# Reading a Minibinder Interface on a Bacterial N-Acetyltransferase Domain

Target, an N-acetyltransferase domain-containing protein from Bacteria: MHHRSFTLECTPATFQPRAFQAAGLQVLPVKLRNAALCQRLWSEVGAGFWTERRRWSSARWQEHLRQPQVSFWVAQVSGDEAGCFELNGLTRGVKIEGFGLLPTYRGRGLGRDLLTAATEQAFATGARKVWLHTATDDHPNALPNYLSGGYRIVRERALRNPLQPQATRT

Starting binder, a 78-residue minibinder: MEEEYRYYEFKIIVEIDGVSFTVFFRKIGDILTLRLAEDYDGEKYSFIGYINANSSEDEIKKRVKEFIENAKKWLRAQ

Backbone model:
């Protein structure tokens, strides 16, 4: 099997917000002073696949979160932690990073719902383009979920190391 | 083919356990996004909750109550 990475983009013209399968989904911002929560969620959601940032201290996380274009979000289903995502306002557009579900919430169709939530929140900041990276060795539903959410592949590359992390993999 | 993403903003007043909240929504296609609630005293609860737009009035009120309660718990824990 060839291991490949993709850059995907979504615009207001291609976005496919559809009715949620999960009842009670809400996303709540993580405050700067709770950088330890970001560190924990990054580790748990990324679970050995996200090697970027794994050595970040709480101070490094706080420095990152202090940037006004960065926001980190916890997803809850009926009050329980279920996942997270990060939005980063860049020149290209808002990048979704650290997007994914905690292991116990995977396989329930929630990934598609979370994608709609993250994308809508990115557009709510005024972005005209939302983008992310993913790879073929991510969850088997990751790429189909992005495509069905209105994302389109704009770049594809062979992976030089199949375990190299990308921050938006789930 | 695909329609351009658009949203509409509106507000409603919801009474939860005898307390009135002004709740600010966006409608985006088939989804209502609840972004902010403000109680009678002007205290604000910022959060993003999602409700399918075809939900009954009772379901919307139930979800709004749950989202506000969860946001209060979240703010206390921060």
């Amino acid at each position: 099997m060839h291991h490949r990475s993709f850059t995907l983009e979504c615009t207001p013209a291609t976005f496919q917000p559809r009715a949620f399968q999960a009842a009670g989904l809400q996303v709540l911002p993580v405050k700067l002073r709770n950088a330890a929560l970001c560190q924990r969620l990054w580790s748990e959601v990324g679970a050995g696949f996200w090697t970027e940032r794994r050595r970040w201290s709480s101070a490094r996380w706080q420095e990152h979160l202090r940037q006004p274009q960065v926001s980190f979000w916890v997803a809850q289903v009926s009050g329980d932690e279920a996942g997270c995502f990060e939005l980063n306002g860049l020149t290209r557009g808002v990048k979704i990073e650290g997007f994914g579900l905690l292991p116990t919430y995977r396989g329930r169709g929630l990934g598609r719902d979370l994608l709609t939530a993250a994308t809508e929140q990115a557009f709510a900041t005024g972005a005209r383009k939302v983008w992310l990276h993913t790879a073929t060795d991510d969850h088997p539903n990751a790429l189909p979920n992005y495509l069905s959410g209105g994302y389109r592949i704009v770049r594809e590359r062979a992976l030089r190391n199949p375990l190299q992390p990308q921050a938006t993999r789930t | 083919m695909e329609e351009e993403y658009r949203y509409y903003e509106f507000k409603i007043i919801v009474e939860i356990d005898g307390v009135s909240f002004t709740v600010f929504f966006r409608k985006i296609g088939d989804i209502l996004t609840l972004r902010l609630a403000e109680d009678y005293d002007g205290e604000k609860y910022s959060f993003i909750g999602y409700i399918n737009a075809n939900s009954s009035e009772d379901e919307i009120k139930k979800r709004v109550k749950e989202f506000i309660e969860n946001a209060k718990k979240w703010l206390r824990a921060q």

The site on the target has three parts. A loop offers F15, P17, R18, A19 and F20; a strand runs from L25 to P29, followed by a loop with K31, R33 and N34; and a helix presents A117, E120 and Q121. The surface is largely greasy, with E120 as its acidic spot.

The starting binder meets it with strands and one helix. Its Y50 packs among F20, L25, V27 and A117, its R35 pairs with E120, its F67 covers G24, L25 and Q26, and its W74 lies against L28, P29 and V30. Its last residue, Q78, reaches K31, R33 and N34.

All structures and binding outcomes here are computed, not measured in a laboratory. Each mutant is compared with the incumbent, the best design so far.

## I31L + Q78E

Q: The binder's I31, on strand 3, packs on the target's P17 and F20. Q78, at the chain's end, packs on K31 and hydrogen-bonds to R33 and N34. How does a mutant with I31L and Q78E compare with the starting design?

A: It scores below the start, which remains the incumbent. L31 shifts its packing to R18 and A19, while E78 only hovers near R33 and N34. F67 also loses G24. The weakened contacts at the chain's end probably contribute, but the two substitutions cannot be separated.

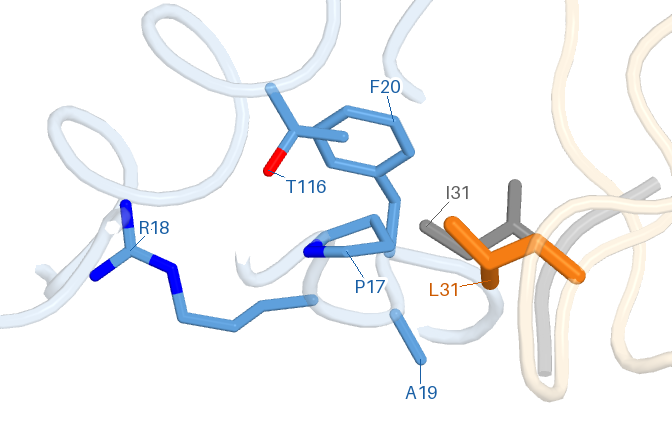
Close-up of I31L with the target's P17, R18, A19, F20 and T116; the old side chain is gray, the new one orange and the target's residues blue. Only one of the repeated predictions is pictured each time, with dashes for its possible hydrogen bonds; only those that persist from model to model count as bonds in the text.

## G49E + R63K

Q: The binder's G49, on strand 4, lies close to the target's L25 and Q26 without firm contact. R63, on the helix, is similarly loose beside A23 and G24. What happens with G49E and R63K together?

A: The calculation strongly disfavors this mutant, and the incumbent stays. E49 finds no firm partner, and K63 has no lasting contact. Nearby, R35 loses its H-bond to Q121, Y50 its packing on L25, and F67 its packing on G24. A likely reason is that a long, charged side chain replaces a glycine that has none, crowding its neighbors.

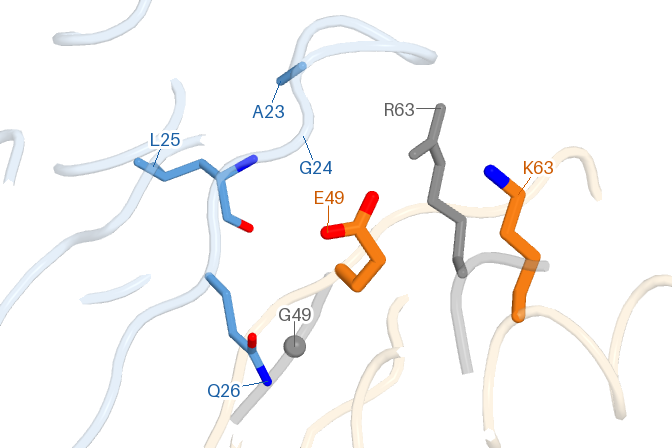
Close-up of G49E and R63K with the target's A23, G24, L25 and Q26.

## D30P + W74H

Q: The binder's D30, in a loop, sits near the target's A19 but hardly engages it. W74, on the helix, packs on L28, P29, V30, L37 and V74, and its side chain H-bonds to the backbone of P29. What does the pair D30P and W74H do?

A: This mutant is expected to be a stronger binder than the start, and it becomes the incumbent with both substitutions. P30 now packs on P17, R18 and A19. H74 keeps L28 and the H-bond to P29 but gives up the other packing, while S46 gains contact with P29. Proline's nonpolar surface plausibly suits P17 and A19 better than a charged aspartate, though the pair is untested apart.

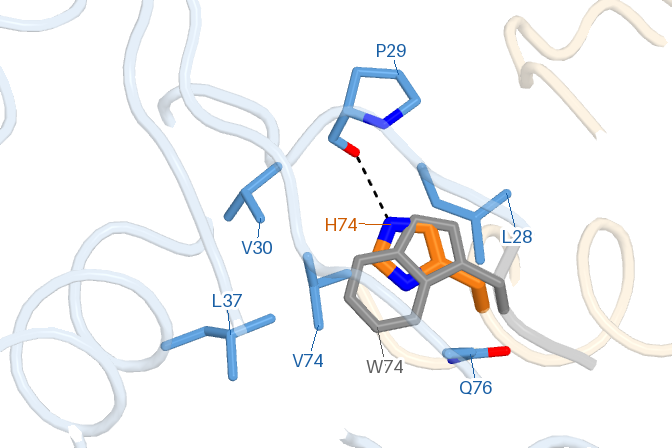
Close-up of W74H with the target's L28, P29, V30, L37, V74 and Q76.

## S46Y + Y50W

Q: In the incumbent, the binder's S46 packs on the target's P29. Y50 packs on F20, L25, V27, A117 and E120, pairs backbone to backbone with L25, and H-bonds to E120 and the backbone of A117. How does the mutant with S46Y and Y50W fare?

A: It is computed to be much less favorable, so the incumbent holds. W50 still packs on F20, L25, V27 and A117, and adds Q26, but every H-bond listed for Y50 disappears. Y46 has only a loose brush with P29. Tryptophan is bulkier and lacks tyrosine's hydroxyl, which may explain part of the loss.

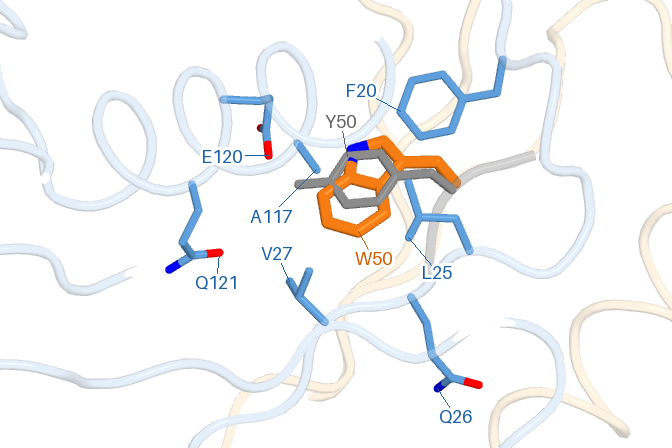
Close-up of Y50W with the target's F20, L25, Q26, V27, A117, E120 and Q121.

## Y50K + Q78D

Q: Now Y50 becomes lysine, a natural partner for the target's acidic E120, while Q78, which packs on K31 and N34 and H-bonds to the backbone of K31, becomes aspartate. Where does this mutant land?

A: Far below the incumbent, which is unchanged. K50 does form a salt bridge with E120 and still touches F20 and A117, but it loses L25 and V27 along with the backbone pairing. D78 is left loosely near R33 and N34, and S46 drops P29. One salt bridge probably cannot replace an aromatic ring in so greasy a pocket.

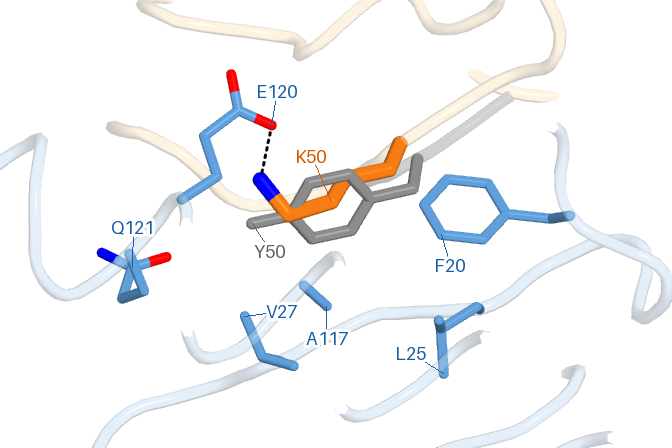
Close-up of Y50K with the target's F20, L25, V27, A117, E120 and Q121.

## Y5T + Q78I

Q: The binder's Y5, in a loop, has no lasting contact with the target in the incumbent. Q78 holds the backbone of K31. What is the effect of Y5T combined with Q78I?

A: The mutant is expected to be a far weaker binder, and the incumbent stays. The model finds no placement it can trust, so new contacts cannot be read. Isoleucine has no polar group with which to keep the H-bond to K31, a plausible but unproven cause.

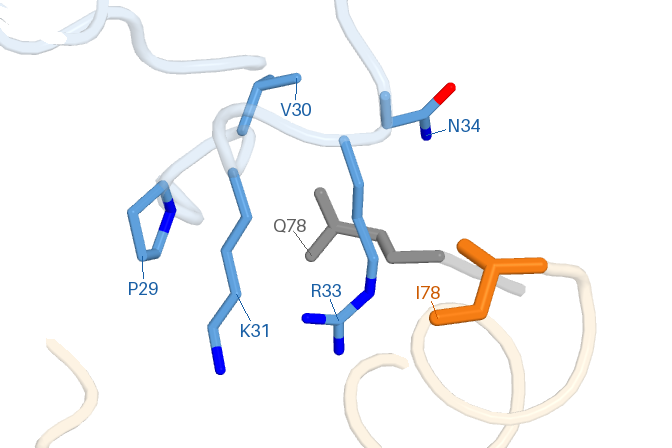
Close-up of Q78I, laid onto the earlier design's pose, with the target's P29, V30, K31, R33 and N34.

## F47V + F67L

Q: Two binder phenylalanines shrink here. F47, in a loop, packs on the target's Q26 and L28; F67, on the helix, packs on G24, L25 and Q26, and its backbone H-bonds to Q26. Does the smaller pair score above or below the incumbent?

A: Below, and the incumbent is kept. V47 retains both its contacts, but L67 keeps only Q26 and loses the backbone H-bond. R63 gains G24 and an H-bond to the backbone of L25, while Y50 loses its pairing with L25 and its H-bond to E120, and S46 loses P29. Leucine, without an aromatic ring, probably covers this patch less well.

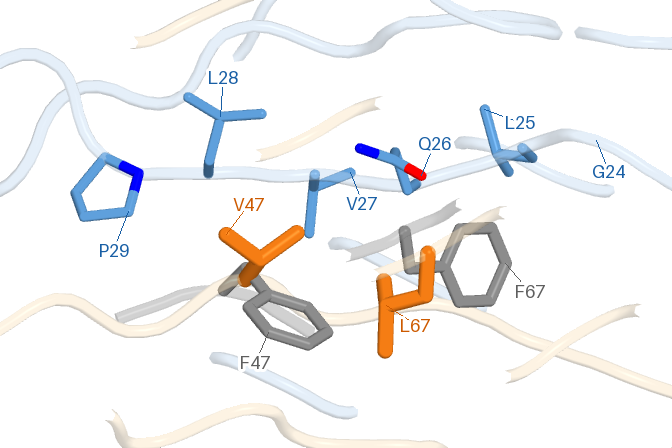
Close-up of F47V and F67L with the target's G24, L25, Q26, V27, L28 and P29.

## Y5W + N52M

Q: Y5 still makes no steady contact. The binder's N52, on strand 4, packs on the target's A19 and F20, and its side chain H-bonds to the backbone of F20. What do Y5W and N52M change?

A: Almost nothing: the mutant scores level with the incumbent, which is retained. M52 keeps A19 and F20 but loses the H-bond, W5 remains without a steady partner, and S46 releases P29. Methionine's greasy chain may offset the missing polar contact.

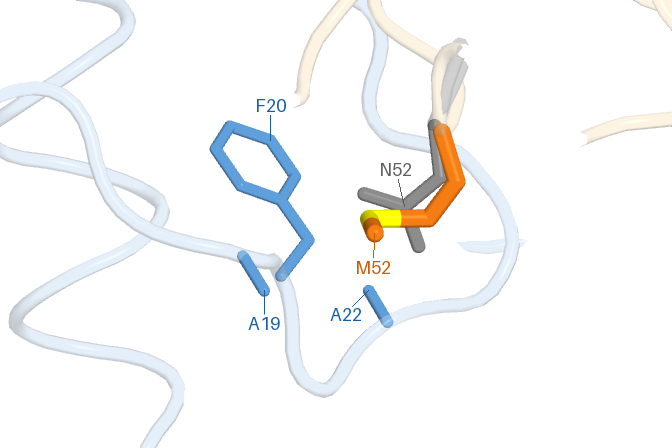
Close-up of N52M with the target's A19, F20 and A22.

## E3L + N70D

Q: The binder's E3, in a loop, makes no lasting contact. N70, on the helix, lies loosely among the target's Q26, L28, Q76, S78 and G79. How is the mutant with E3L and N70D judged?

A: It is strongly disfavored by the calculation, and the incumbent remains. The predicted complex is too uncertain to interpret, and the earlier contacts, all loose, do not explain so large a drop.

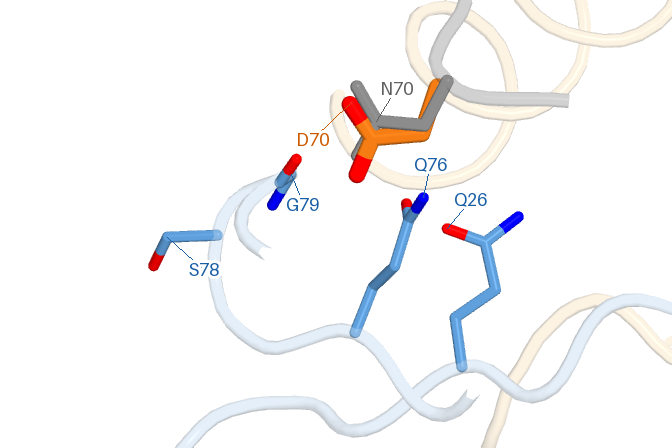
Close-up of N70D, laid onto the earlier design's pose, with the target's Q26, Q76, S78 and G79.

## I48A + Q78N

Q: The binder's I48, on strand 4, pairs backbone to backbone with the target's V27 and packs on V27 and Q121. Q78 H-bonds to the backbone of K31 and packs on K31 and N34. What follows from I48A and Q78N?

A: The mutant scores above the incumbent and replaces it, carrying both substitutions forward. A48 gives up its side-chain packing but keeps the backbone pairing. N78 keeps its hold on K31 and now H-bonds to N34. Asparagine has the same amide group on a shorter chain, which may suit this spot; which substitution helps more is unknown.

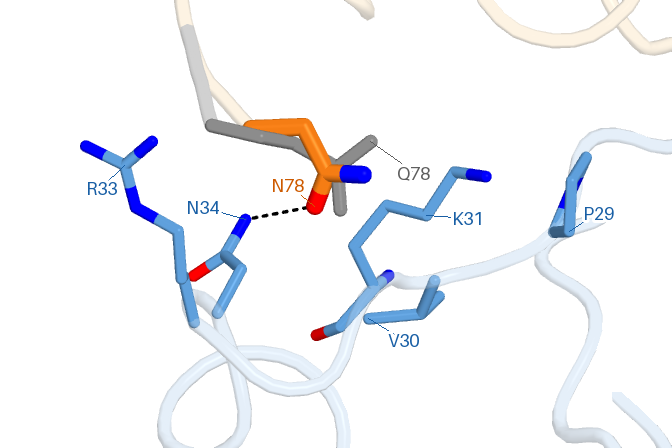
Close-up of Q78N with the target's P29, V30, K31, R33 and N34.

## Y50F + F67L

Q: Y50F removes only a hydroxyl from the binder's central tyrosine, which H-bonds to the target's E120 and the backbone of A117. F67L again trades a ring for a branched chain. What is the verdict on the pair?

A: It is expected to be a weaker binder, so the incumbent stands. F50 still packs on F20, V27, A117 and E120, but it loses L25 and all its H-bonds. L67 keeps only Q26. Farther off, I31 leaves R18 and A19, and R35 loses its salt bridge with E120. Without the hydroxyl, phenylalanine's side chain cannot form tyrosine's H-bonds, a probable part of the cost.

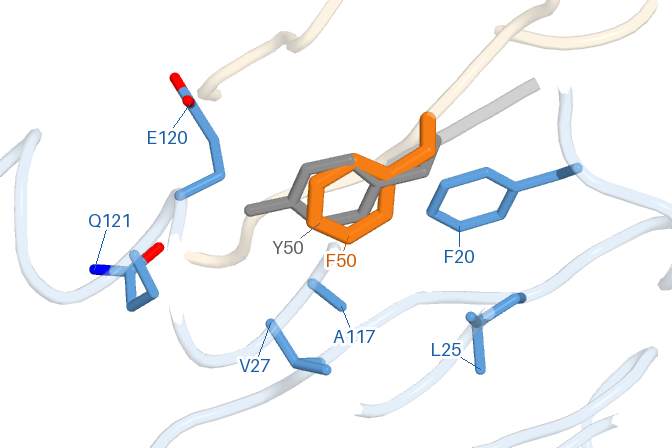
Close-up of Y50F with the target's F20, L25, V27, A117, E120 and Q121.

## P30K + N52P

Q: The binder's P30 packs on the target's P17, R18 and A19, and N52 packs on F20 and H-bonds to its backbone. How does the mutant with P30K and N52P compare?

A: It is computed to be less favorable than the incumbent, which stays. Neither new residue keeps a steady contact, and N78 trades its packing on K31 for N34. A positive lysine near R18 is probably unwelcome, and proline cannot supply asparagine's side-chain H-bond.

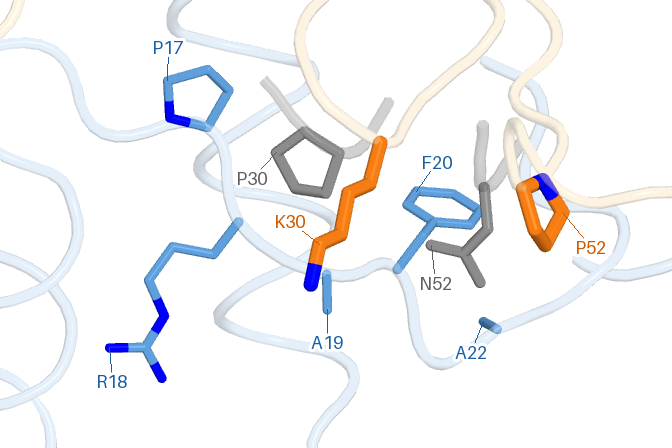
Close-up of P30K and N52P with the target's P17, R18, A19, F20 and A22.

## R63Y + F67V

Q: On the binder's helix, R63 lies loosely by the target's A23 while F67 covers G24, L25 and Q26. What is the result of R63Y with F67V?

A: The mutant scores below the incumbent, which is kept. Y63 gains packing on G24 and an H-bond to the backbone of L25, but V67 retains only Q26, including the backbone H-bond. The whole binder shifts: Y7 reaches F123 and A124, and I28 reaches F15, while I31 loses R18 and A19 and R35 loses E120. Valine is probably too small to fill phenylalanine's place.

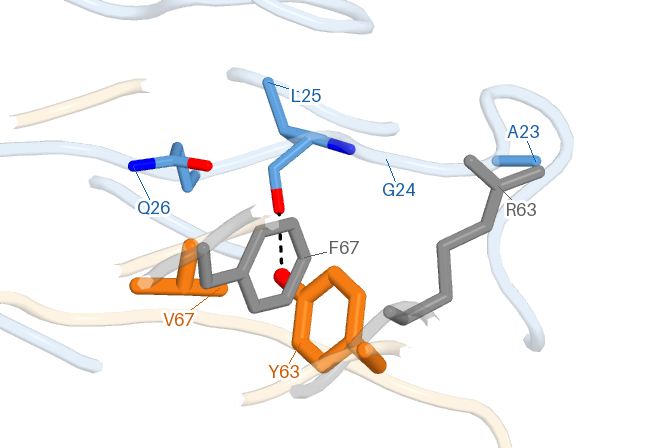
Close-up of F67V and R63Y with the target's A23, G24, L25 and Q26.

## I28R + F67L

Q: The binder's I28, on strand 2, packs on the target's P17 and E120. I28R brings a positive charge to that acid, alongside F67L. Is the mutant favored?

A: No, it is disfavored by the calculation, and the incumbent remains. R28 does form a salt bridge with E120 and packs on F15 and P17, and Y7 gains contacts with E120 and F123. Yet R35 loses its own salt bridge with E120, I31 leaves R18 and A19, and L67 gives up G24 and L25. The new arginine may simply compete for an acid already served.

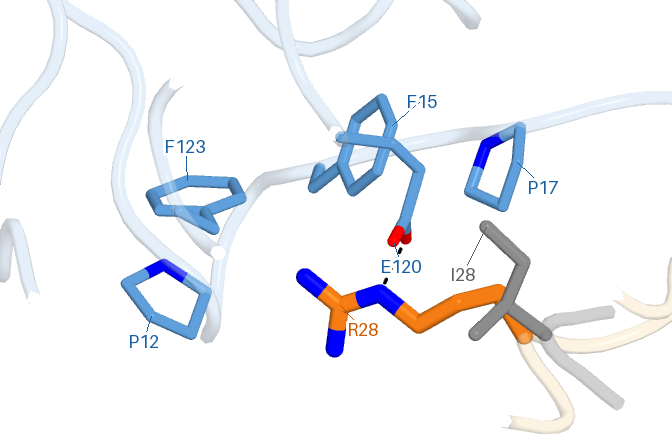
Close-up of I28R with the target's P12, F15, P17, E120 and F123.

## S46Y + A48I

Q: A48I restores the isoleucine of the starting binder on strand 4, and S46Y enlarges the neighboring loop residue that packs on the target's P29. What does the combination do?

A: It falls far below the incumbent, which is unchanged. I48 keeps the pairing with V27 and adds packing on V27 and W73, but Y46 touches P29 only loosely. The binder shifts, I31 loses R18 and A19, and N78 loses its packing on K31. The added bulk may force the shift, though its source is not isolated.

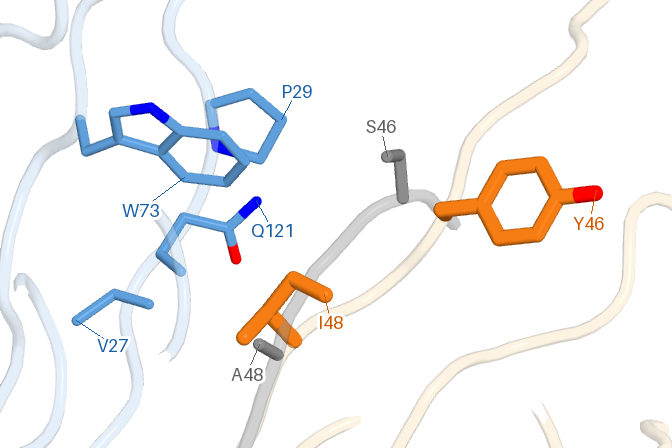
Close-up of A48I and S46Y with the target's V27, P29, W73 and Q121.

## R26M + A71S

Q: The binder's R26, on strand 2, forms a salt bridge with the target's E120. A71, on the helix, lies loosely near Q26 and L28. How do R26M and A71S fare together?

A: The pair is expected to bind more weakly, and the incumbent holds. M26 has no steady contact. S71 gains an H-bond to Q26, but N70 loses its own to the same residue, and S46 leaves P29. Uncharged methionine cannot pair with E120, a likely contributor.

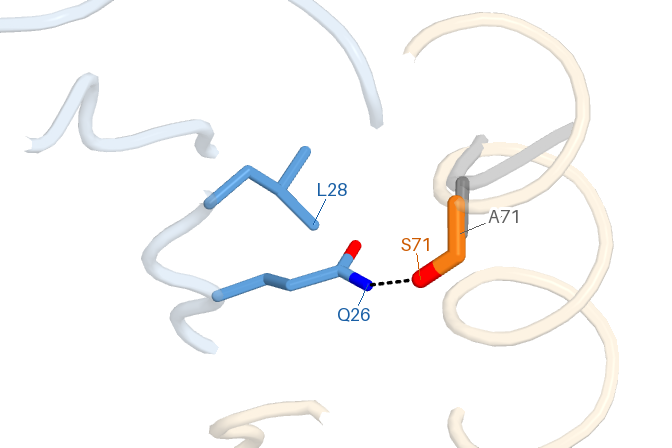
Close-up of A71S with the target's Q26 and L28.

## E59D + F67L

Q: The binder's E59, on the helix, sits loosely by the target's A23. What happens when E59D joins F67L?

A: The mutant is computed to be far less favorable, leaving the incumbent in place. D59 has no steady contact, and L67 keeps Q26 but not G24 or L25. Y50 also loses L25, N70 exchanges its H-bond to Q26 for packing on G79, N78 gains packing on N34, and H74 loses its H-bond to P29. The lost aromatic cover probably matters, but these contacts do not fully account for the size of the drop.

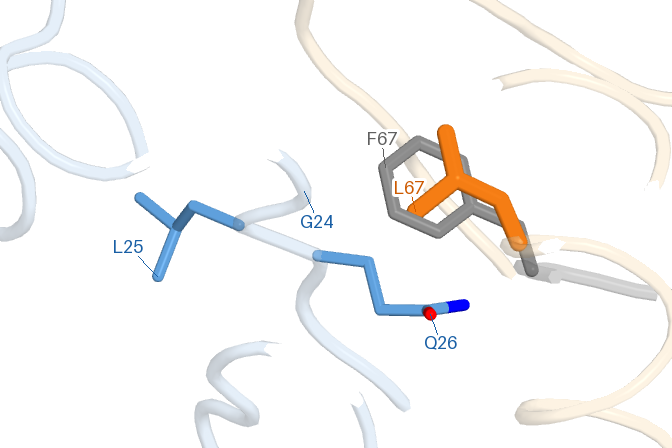
Close-up of F67L with the target's G24, L25 and Q26.

## F47D + F67L

Q: F47 packs on the target's Q26 and L28. What if it becomes aspartate while F67 becomes leucine?

A: The mutant scores far below the incumbent, which stays. The model cannot place it reliably, so no new contacts can be described. A charged aspartate is a poor match for greasy L28, which plausibly adds to the harm.

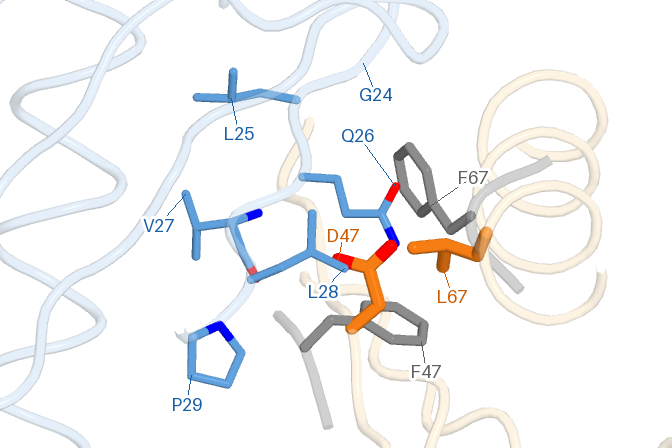
Close-up of F67L and F47D, laid onto the earlier design's pose, with the target's G24, L25, Q26, V27, L28 and P29.

## The best design and what the target wants

The best design carries D30P, I48A, W74H and Q78N, and is predicted to bind far better than the start, with a confidently modelled interface.

Final binder: MEEEYRYYEFKIIVEIDGVSFTVFFRKIGPILTLRLAEDYDGEKYSFAGYINANSSEDEIKKRVKEFIENAKKHLRAN

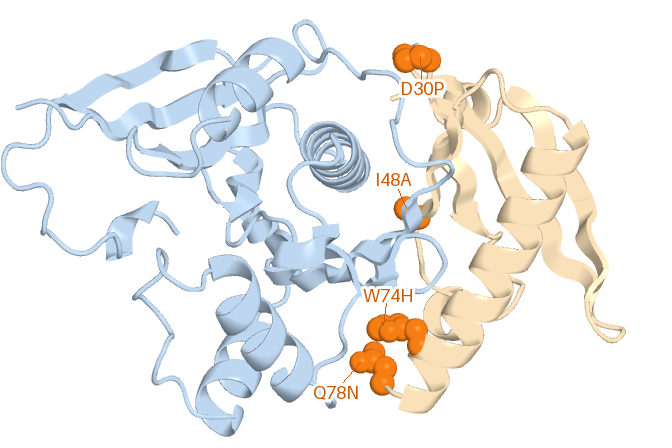
The whole final complex, with the target in pale blue, the binder in pale orange and the side chains that differ from the start as orange spheres.

Every mutant here pairs two substitutions, so these lessons describe what the predictions favor, not proven single effects.

At the center, they favor tyrosine at position 50, which combines a ring for F20, L25 and A117 with H-bonds to E120 and A117. Tryptophan, lysine and phenylalanine all appear in losing pairs. Position 67 favors phenylalanine over G24, L25 and Q26; leucine and valine lose that cover each time. Phenylalanine at 47 also looks preferable, with aspartate in a much worse pair than valine.

E120 wants positive partners, and R26 and R35 already provide them. Adding another at 28 or 50 does not pay off in the pairs tried, so isoleucine at 28 and tyrosine at 50 remain the better choices.

Near P17, R18 and A19, a compact nonpolar residue such as P30 is favored over aspartate or lysine. Isoleucine at 31 appears preferable to leucine, and position 52 accepts asparagine or methionine about equally, but not proline.

At the far end, the chain's last residue does best as a short, neutral amide: asparagine holds K31 and N34, while glutamate, aspartate and isoleucine all sit in losing pairs. Histidine at 74 and alanine at 48 belong to improved designs despite making fewer contacts, a reminder that more packing is not always better. Finally, the predictions advise against bulk at 46 and a charged side chain at 49, with the usual doubt about their partners.